# Substitutions in a minibinder against E. coli YghG

The target is the Escherichia coli lipoprotein YghG: CASHNENASLLAKKQAQNISQNLPIKSAGYTLVLAQSSGTTVKMTIISEAGTQTTQTPDAFLTSYQRQMCADPTVKLMITEGINYSITINDTRTGNQYQRKLDRTTCGIVKA

The starting design is an 89-residue minibinder: MSEEKRKEFLREGRLIILNFKSAIGMLLYQYAFMMRDPLRRAAEGDPEGFKEFRESIKEFKRKLKRTVKNQTKELFEDLEKLYEEIKAA

Predicted starting complex, target first:
């Protein structure tokens, strides 16, 4: 109902703010640099910078990030509450962009 | 107290708890993910892996301590405010 969707929007906004307070976060040559919300979506932006050594392609990195995020109890709880995630890598070395959406369907979460 | 107001208090209380869980839990996930590669490389004897793992620990410790402190304060300020609102209703 309407209160459930309002709850998810508020949680998404708060989560994006809280994530932003701890940025940047670096892993394996990729850096999470921005977190924002739009409706019930938490949008996360990752960059791979020129001159930075990476051990995985952007697609492989995103696949690993998504798999582990989907398995995480907190992420599962947020998705069950109606949040979804949009994760984008901007590869500044090539100009290419990679994106994954995490929601109940893509994470394989049984509906409540 | 009206049914509508009662429902509003329950919703508010639930959101306060969920926000706290979200703030702590997402930070834990991000550093658990971040440390995997440096830890593996350190276990394999890679000197750069050791260095990155140690830096990850320091950064995680600093951010976790700050987040727990700030989020605990916010949690109980919000809960105390909710208690006063219910008491006054």
């Amino acid at each position: 109902c309407a209160s459930h969707n309002e709850n998810a929007s508020l949680l998404a906004k708060k989560q994006a703010q809280n994530i932003s307070q701890n940025l940047p976060i670096k892993s394996a040559g990729y850096t999470l640099v921005l977190a924002q919300s739009s409706g019930t979506t938490v949008k996360m932006t990752i960059i791979s910078e020129a001159g930075t050594q990476t051990t995985q392609t952007p697609d492989a990195f995103l696949t690993s990030y998504q798999r582990q995020m989907c398995a995480d109890p907190t992420v599962k709880l947020m998705i069950t509450e109606g949040i979804n995630y949009s994760i984008t890598i901007n590869d500044t070395r090539t100009g290419n962009q990679y994106q994954r959406k995490l929601d109940r369907t893509t994470c394989g979460i049984v509906k409540a | 107290m009206s049914e509508e107001k009662r429902k509003e208090f329950l919703r508010e209380g639930r959101l306060i708890i969920l926000n706290f869980k979200s703030a702590i839990g997402m930070l834990l996930y991000q550093y658990a993910f971040m440390m995997r590669d440096p830890l593996r490389r350190a276990a394999e004897g890679d000197p750069e892996g050791f260095k990155e793992f140690r830096e990850s620990i320091k950064e995680f410790k600093r951010k976790l301590k700050r987040t727990v402190k700030n989020q605990t304060k916010e949690l109980f300020e919000d809960l105390e405010k909710l208690y006063e609102e219910i008491k006054a209703a």

The site on the target includes a helical stretch from N7 to N22, a strand carrying I25, K26 and S27, and further helical surface from F61 to E81. The binder's first helix lies across all three, while its second makes polar contacts around target K14, N18 and N22. All structures and binding effects here are computed, not measured, and may be mistaken. Each round is compared with the baseline, the best design up to that point.

1. What do G13H, S22G and Y29N do to the starting design? Binder G13 has no lasting contact, S22 hydrogen-bonds to target Q15 and rests on M78, and Y29 lies against target Y65, Q68, M69 and D72, bonding to the backbone of Y65 and M69. The modelled interaction is about the same, so the baseline stays. H13 makes no steady contact, G22 only grazes the target, and N29 hydrogen-bonds to target D72 and makes a backbone bond with Q68. These bonds may offset the loss of the ring.

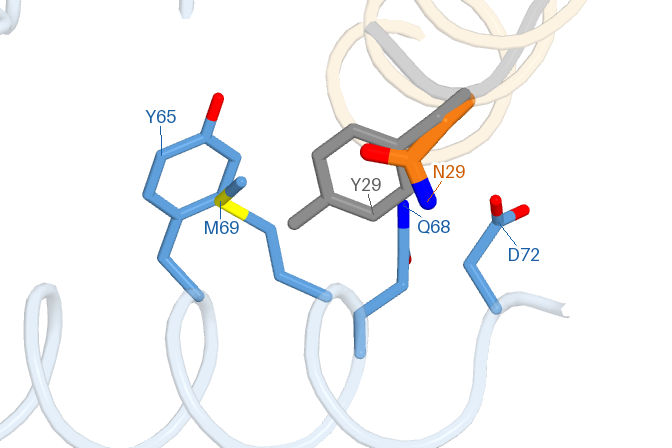
Y29N is shown with target Y65, Q68, M69 and D72, with the old side chain gray, the new one orange and the target's residues blue. Dashes in these pictures mark polar contacts in a single prediction; the text follows the consensus of the predictions, so the two can differ.

2. What if Y29N comes with T67S? Binder Y29 fills the patch between target Y65 and D72, and T67, on the second helix, hydrogen-bonds to target N22. The variant roughly ties in silico and is not kept. N29 again bonds to target Q68 and D72, while S67 scarcely reaches N22. Either both substitutions are nearly neutral or their effects cancel.

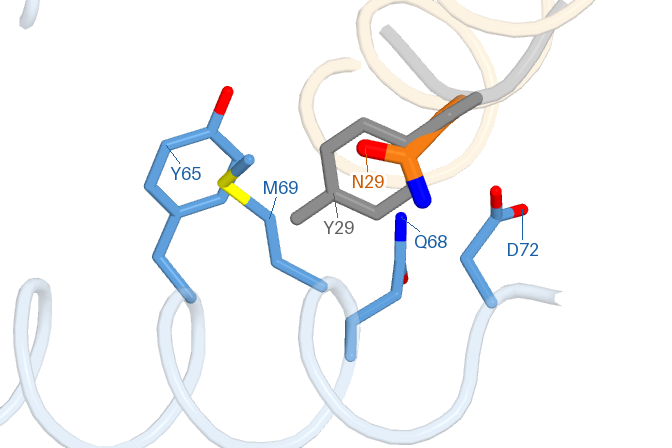
Y29N is shown beside target Y65, Q68, M69 and D72.

3. How does Y29N fare alongside M34F and R36Q? Near the patch held by Y29, binder M34 rests on target I25 and S27, and R36 hydrogen-bonds to target Q68. The modelled interaction gets stronger, and all three substitutions enter the baseline. F34 touches target I25, K26, S27, F61 and Y65, with a backbone hydrogen bond to S27. N29 bonds as before, and Q36 only brushes target Q68. Since Y29N has accompanied two ties, a plausible explanation is the ring at 34 bridging the target's strand and aromatic residues, though this round does not isolate it.

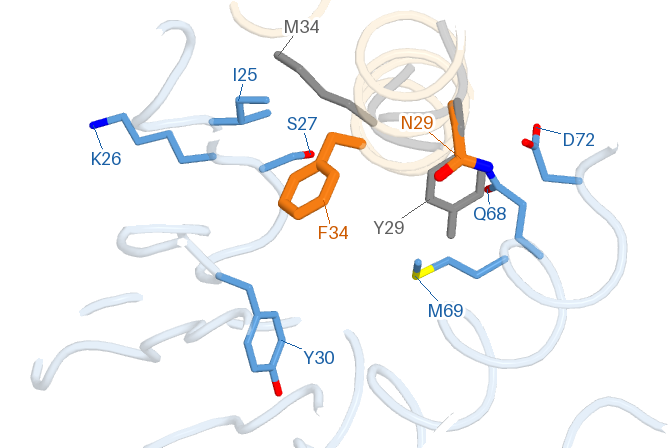
M34F and Y29N are shown with target I25, K26, S27, Y30, Q68, M69 and D72.

4. What follows from Q30M, F33Q and F34L? Binder Q30 touches target I25, F33 lies on target F61, S64, Y65 and Q68, and F34 spans strand and helix. The variant underperforms by a wide margin in silico and is dropped. M30 meets target L32, F61 and Y65; Q33 hydrogen-bonds to target Q56, S64 and Q68; and L34 gains target Y30 but loses K26 and Y65. The new contacts apparently cannot replace two broad rings on this largely hydrophobic surface.

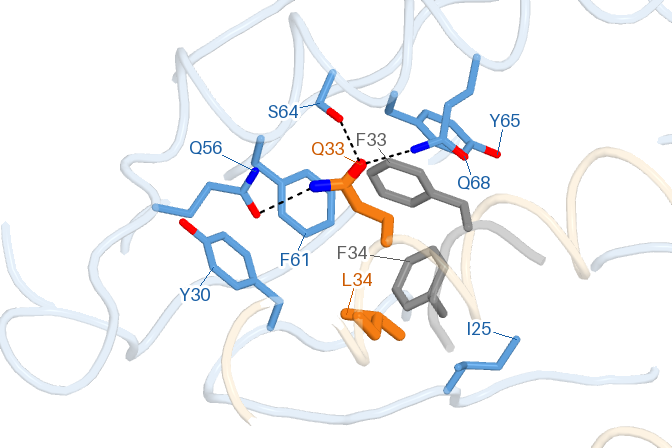
F34L and F33Q are shown with target I25, Y30, Q56, F61, S64, Y65 and Q68.

5. What happens with L27F and F34M? Binder L27 rests on target N22, and F34 reaches from the target's strand to F61 and Y65. The modelled interaction gets weaker, so the baseline holds. F27 still touches only target N22, while M34 keeps target I25 and S27 but gives up K26, F61 and Y65. This supports the idea that the ring at 34 matters, although F27 could share the blame.

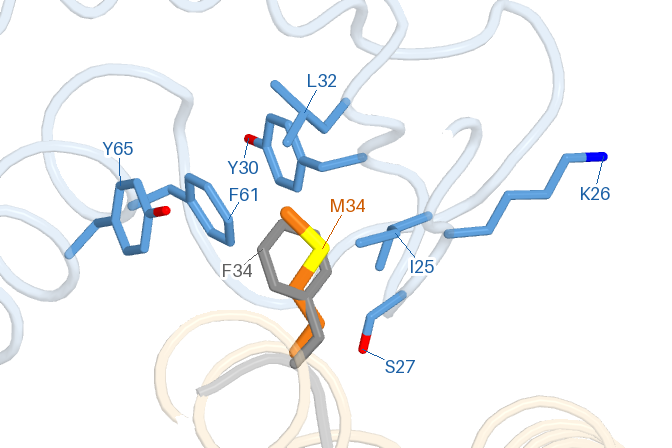
F34M is shown among target I25, K26, S27, Y30, L32, F61 and Y65.

6. How do F33S, P38H and Q71T compare with the baseline? Binder F33 covers target F61, S64, Y65 and Q68, P38 grazes target S27, and Q71 hydrogen-bonds to target N18. The result is far inferior by the score and is set aside. S33 reaches only target Q68, forming a hydrogen bond, H38 settles on target S27, and T71 has no steady partner. Serine is probably too small to cover the aromatic patch, and the lost bond to N18 may add to the cost.

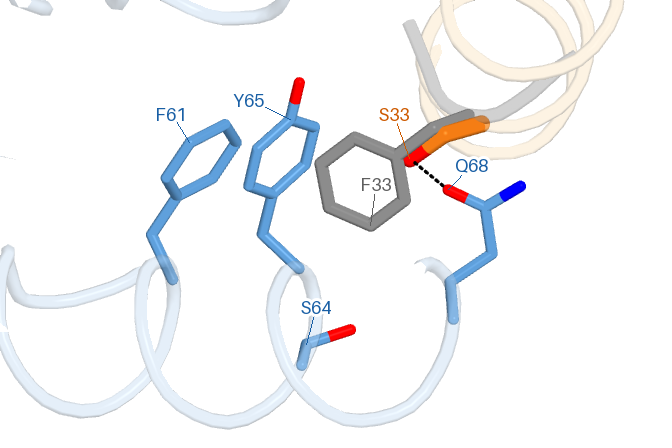
F33S is shown with target F61, S64, Y65 and Q68.

7. What is the effect of S22G and A32S? In the baseline, binder S22 rests on target M78, and A32 just skims target Q68. This pair outperforms in silico and is carried forward. G22 lightly touches target Q15, T74 and M78, and S32 remains at the edge of Q68. Binder M26 shifts from target Q15, T74 and V75 to M69 and Y85. Glycine may give that methionine room to resettle, but a similar shift accompanies the tie in round 1, so the contacts do not fully explain the gain.

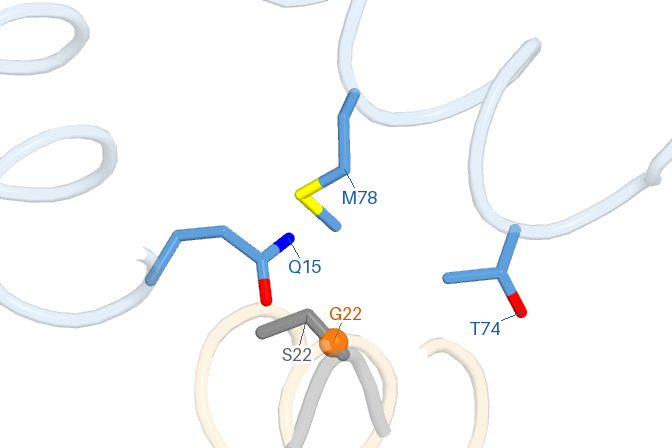
S22G is shown with target Q15, T74 and M78.

8. Where do L18K, A23L and Y31M lead? Binder L18 lies against target L77 and E81, A23 against target N18, and Y31 against target I25. The modelled interaction gets much weaker, and none is kept. K18 forms a salt bridge with target E81 but leaves L77, and binder R14 loses its own bridge to E81. L23 presses on target K14, Q15 and N18, while M31 has no lasting contact. The lysine seems merely to trade one bridge for another at the expense of hydrophobic contact, and the larger residue at 23 may crowd the target's helix.

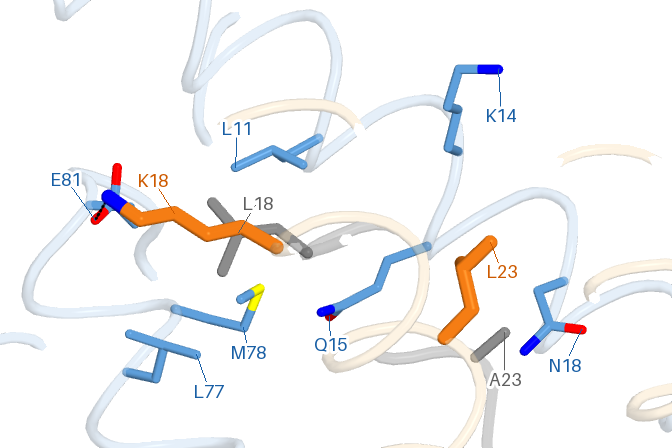
L18K and A23L are shown with target L11, K14, Q15, N18, L77, M78 and E81.

9. What about R11E, K21I and S32A? All three old residues make only glancing contact: R11 with target S3 and N7, K21 with target T74 and L77, and S32 with target Q68. The variant is slightly superior by the score and becomes the baseline, with alanine restored at 32. I21 sits against target L77, and binder L15 moves from target N7 to L10 and L11. E11 and A32 stay peripheral. The added hydrophobic contact may account for the small gain.

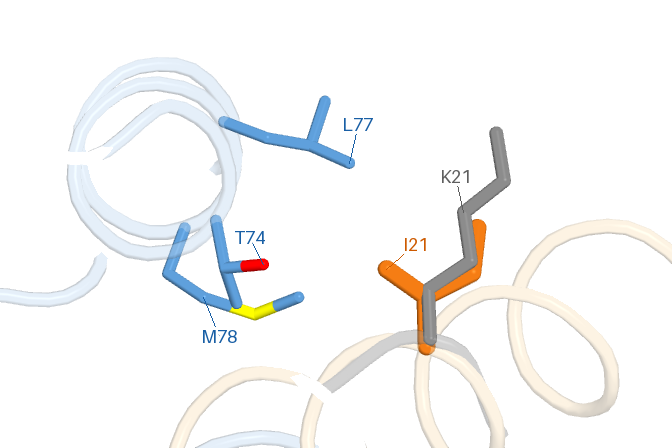
K21I is shown with target T74, L77 and M78.

10. What do K7E and A32S bring? Binder K7 has no steady partner on the target, and A32 brushes target Q68. The modelled interaction is essentially unchanged, and the baseline stays. E7 also lacks a partner, while S32 now hydrogen-bonds to target Q68. That bond may be balanced by losses elsewhere, as binder F34 leaves target K26 and binder Q71 loses its bond to target N18.

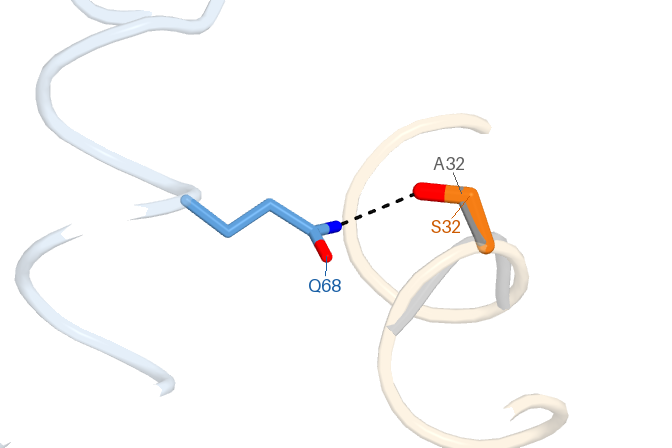
A32S is shown next to target Q68.

11. How does the design respond to L15F and M26L? Binder L15 rests on target L10 and L11, and M26 on target Q15 and I19. It underperforms in silico, so both substitutions are discarded. F15 finds no new partners, and L26 keeps target Q15 but exchanges I19 for T74 and V75. Branched leucine may fit this space less well than flexible methionine, though the extra bulk at 15 could also be responsible.

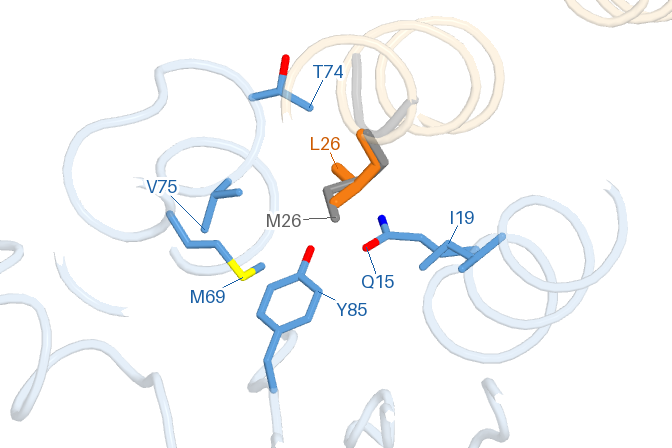
M26L is shown with target Q15, I19, M69, T74, V75 and Y85.

12. What comes of K5E, Y31F and T67H? Binder K5 makes no lasting contact, Y31 leans on target I25, and T67 hydrogen-bonds to target N22. By the score this variant is inferior, and the baseline stands. H67 preserves the bond to N22, but neither E5 nor F31 holds a steady contact. Binder I21 also leaves target L77, and F34 leaves target Y65. These scattered losses suggest a small shift in the first helix, which cannot be traced to one substitution.

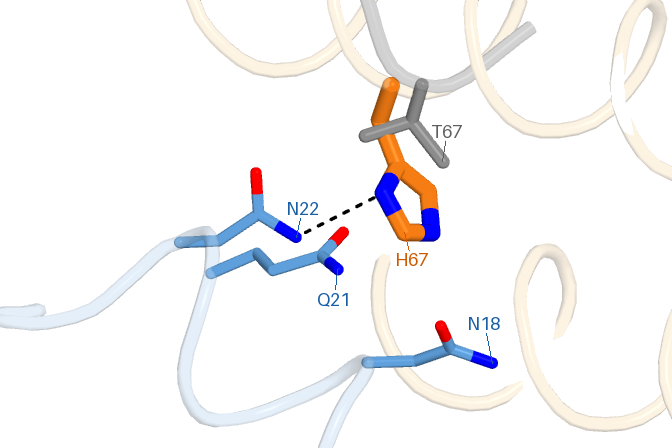
T67H is shown with target N18, Q21 and N22.

13. How do L39A, R54E and T67S play out? Of the old residues, only T67 steadily engages the target, through its hydrogen bond to N22. The variant is about level in silico and is not adopted. None of the new residues makes a lasting contact, although binder P38 and E52 now meet target S27. As in round 2, the bond from T67 looks dispensable, unless these new contacts compensate for it.

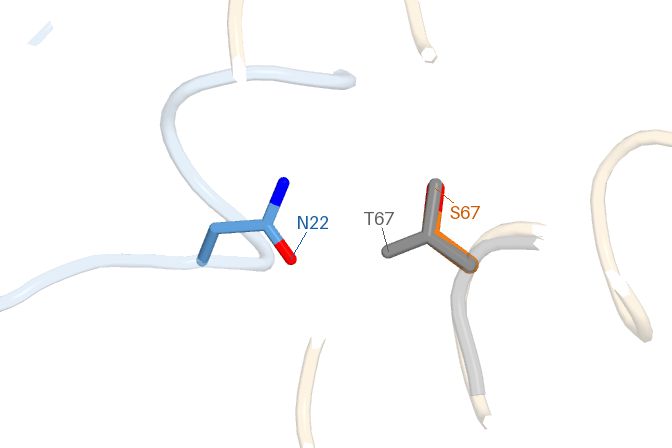
T67S is shown beside target N22.

14. What results from F34I, D37S and K63N? Binder F34 joins the target's strand to F61 and Y65, D37 rests on target A28, and K63 hydrogen-bonds to the backbone of target N22 and P24. The modelled interaction gets weaker, leaving the baseline in place. I34 touches only target I25 and S27, S37 loses hold of A28, and N63 touches N22 without the backbone bonds. Each new side chain probably lacks the reach of the old one.

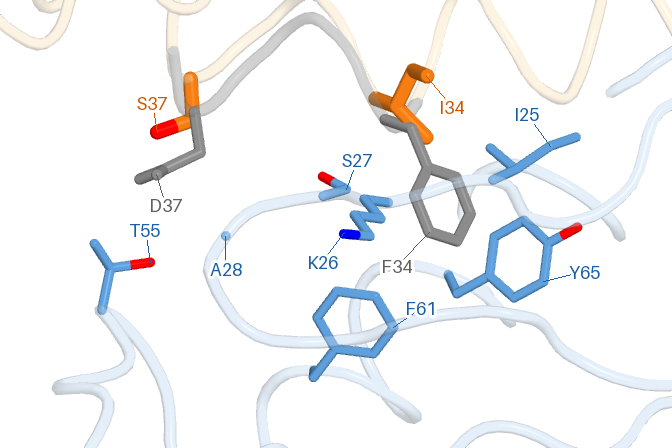
F34I and D37S are shown with target I25, K26, S27, A28, T55, F61 and Y65.

15. What do R14N, M26Q and A32N do? Binder R14 forms a salt bridge with target E81, M26 lies on target Q15 and I19, and A32 skims target Q68. The combination underperforms in silico and is not kept. N14 hardly reaches E81, Q26 retains only I19, and N32 stays marginal. Hydrogen bonds from binder Q36, T67 and Q71 also disappear. Likely costs are the missing charge pair and a polar amide in the mostly hydrophobic surroundings of position 26.

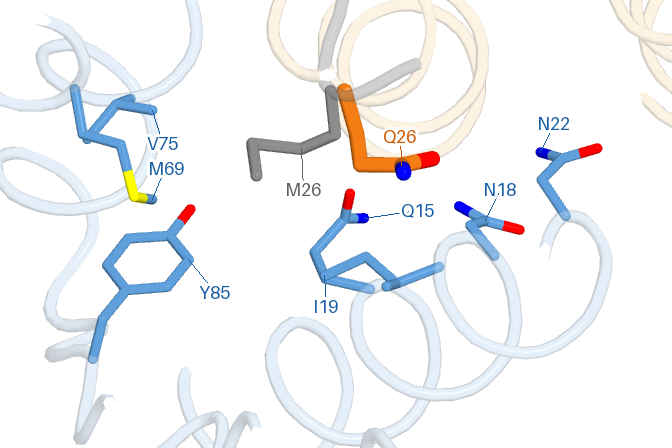
M26Q is shown with target Q15, N18, I19, N22, M69, V75 and Y85.

The best design overall comes from round 9. It carries R11E, K21I, S22G, Y29N, M34F and R36Q, far outperforms the start in silico, and has a confidently predicted interface.

Its sequence is: MSEEKRKEFLEEGRLIILNFIGAIGMLLNQYAFFMQDPLRRAAEGDPEGFKEFRESIKEFKRKLKRTVKNQTKELFEDLEKLYEEIKAA

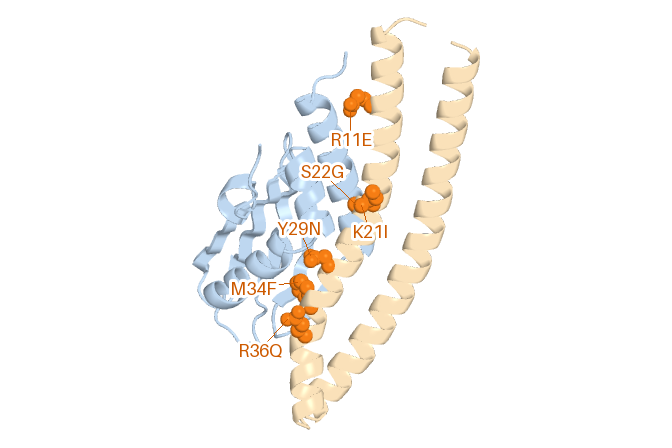
The whole final complex is shown with the target pale blue, the binder pale orange and the side chains that differ from the start as orange spheres.

What, then, does this target want from a binder? Because the substitutions come in groups, preferences at single positions are inferences. The predictions most consistently favor phenylalanine at binder positions 33 and 34, covering target F61 and Y65 and linking them to the strand at I25 to S27. They also favor hydrophobic side chains at binder 15, 18 and 21 against target L10, L11 and L77, methionine at 26, tyrosine at 31, and small residues at 22 and 23.

Around this core, the favored design pairs binder R14 with target E81, binder E74 with target K14, binder N29 with target D72, and binder K63 with the target's backbone at N22 and P24. The predictions appear to tolerate tyrosine or asparagine at binder 29, alanine or serine at 32, and threonine or serine at 67. They disfavor variants that remove either ring at 33 or 34, put charged or polar residues at 18 or 26, enlarge 23, or shorten the positively charged side chains at 14 and 63.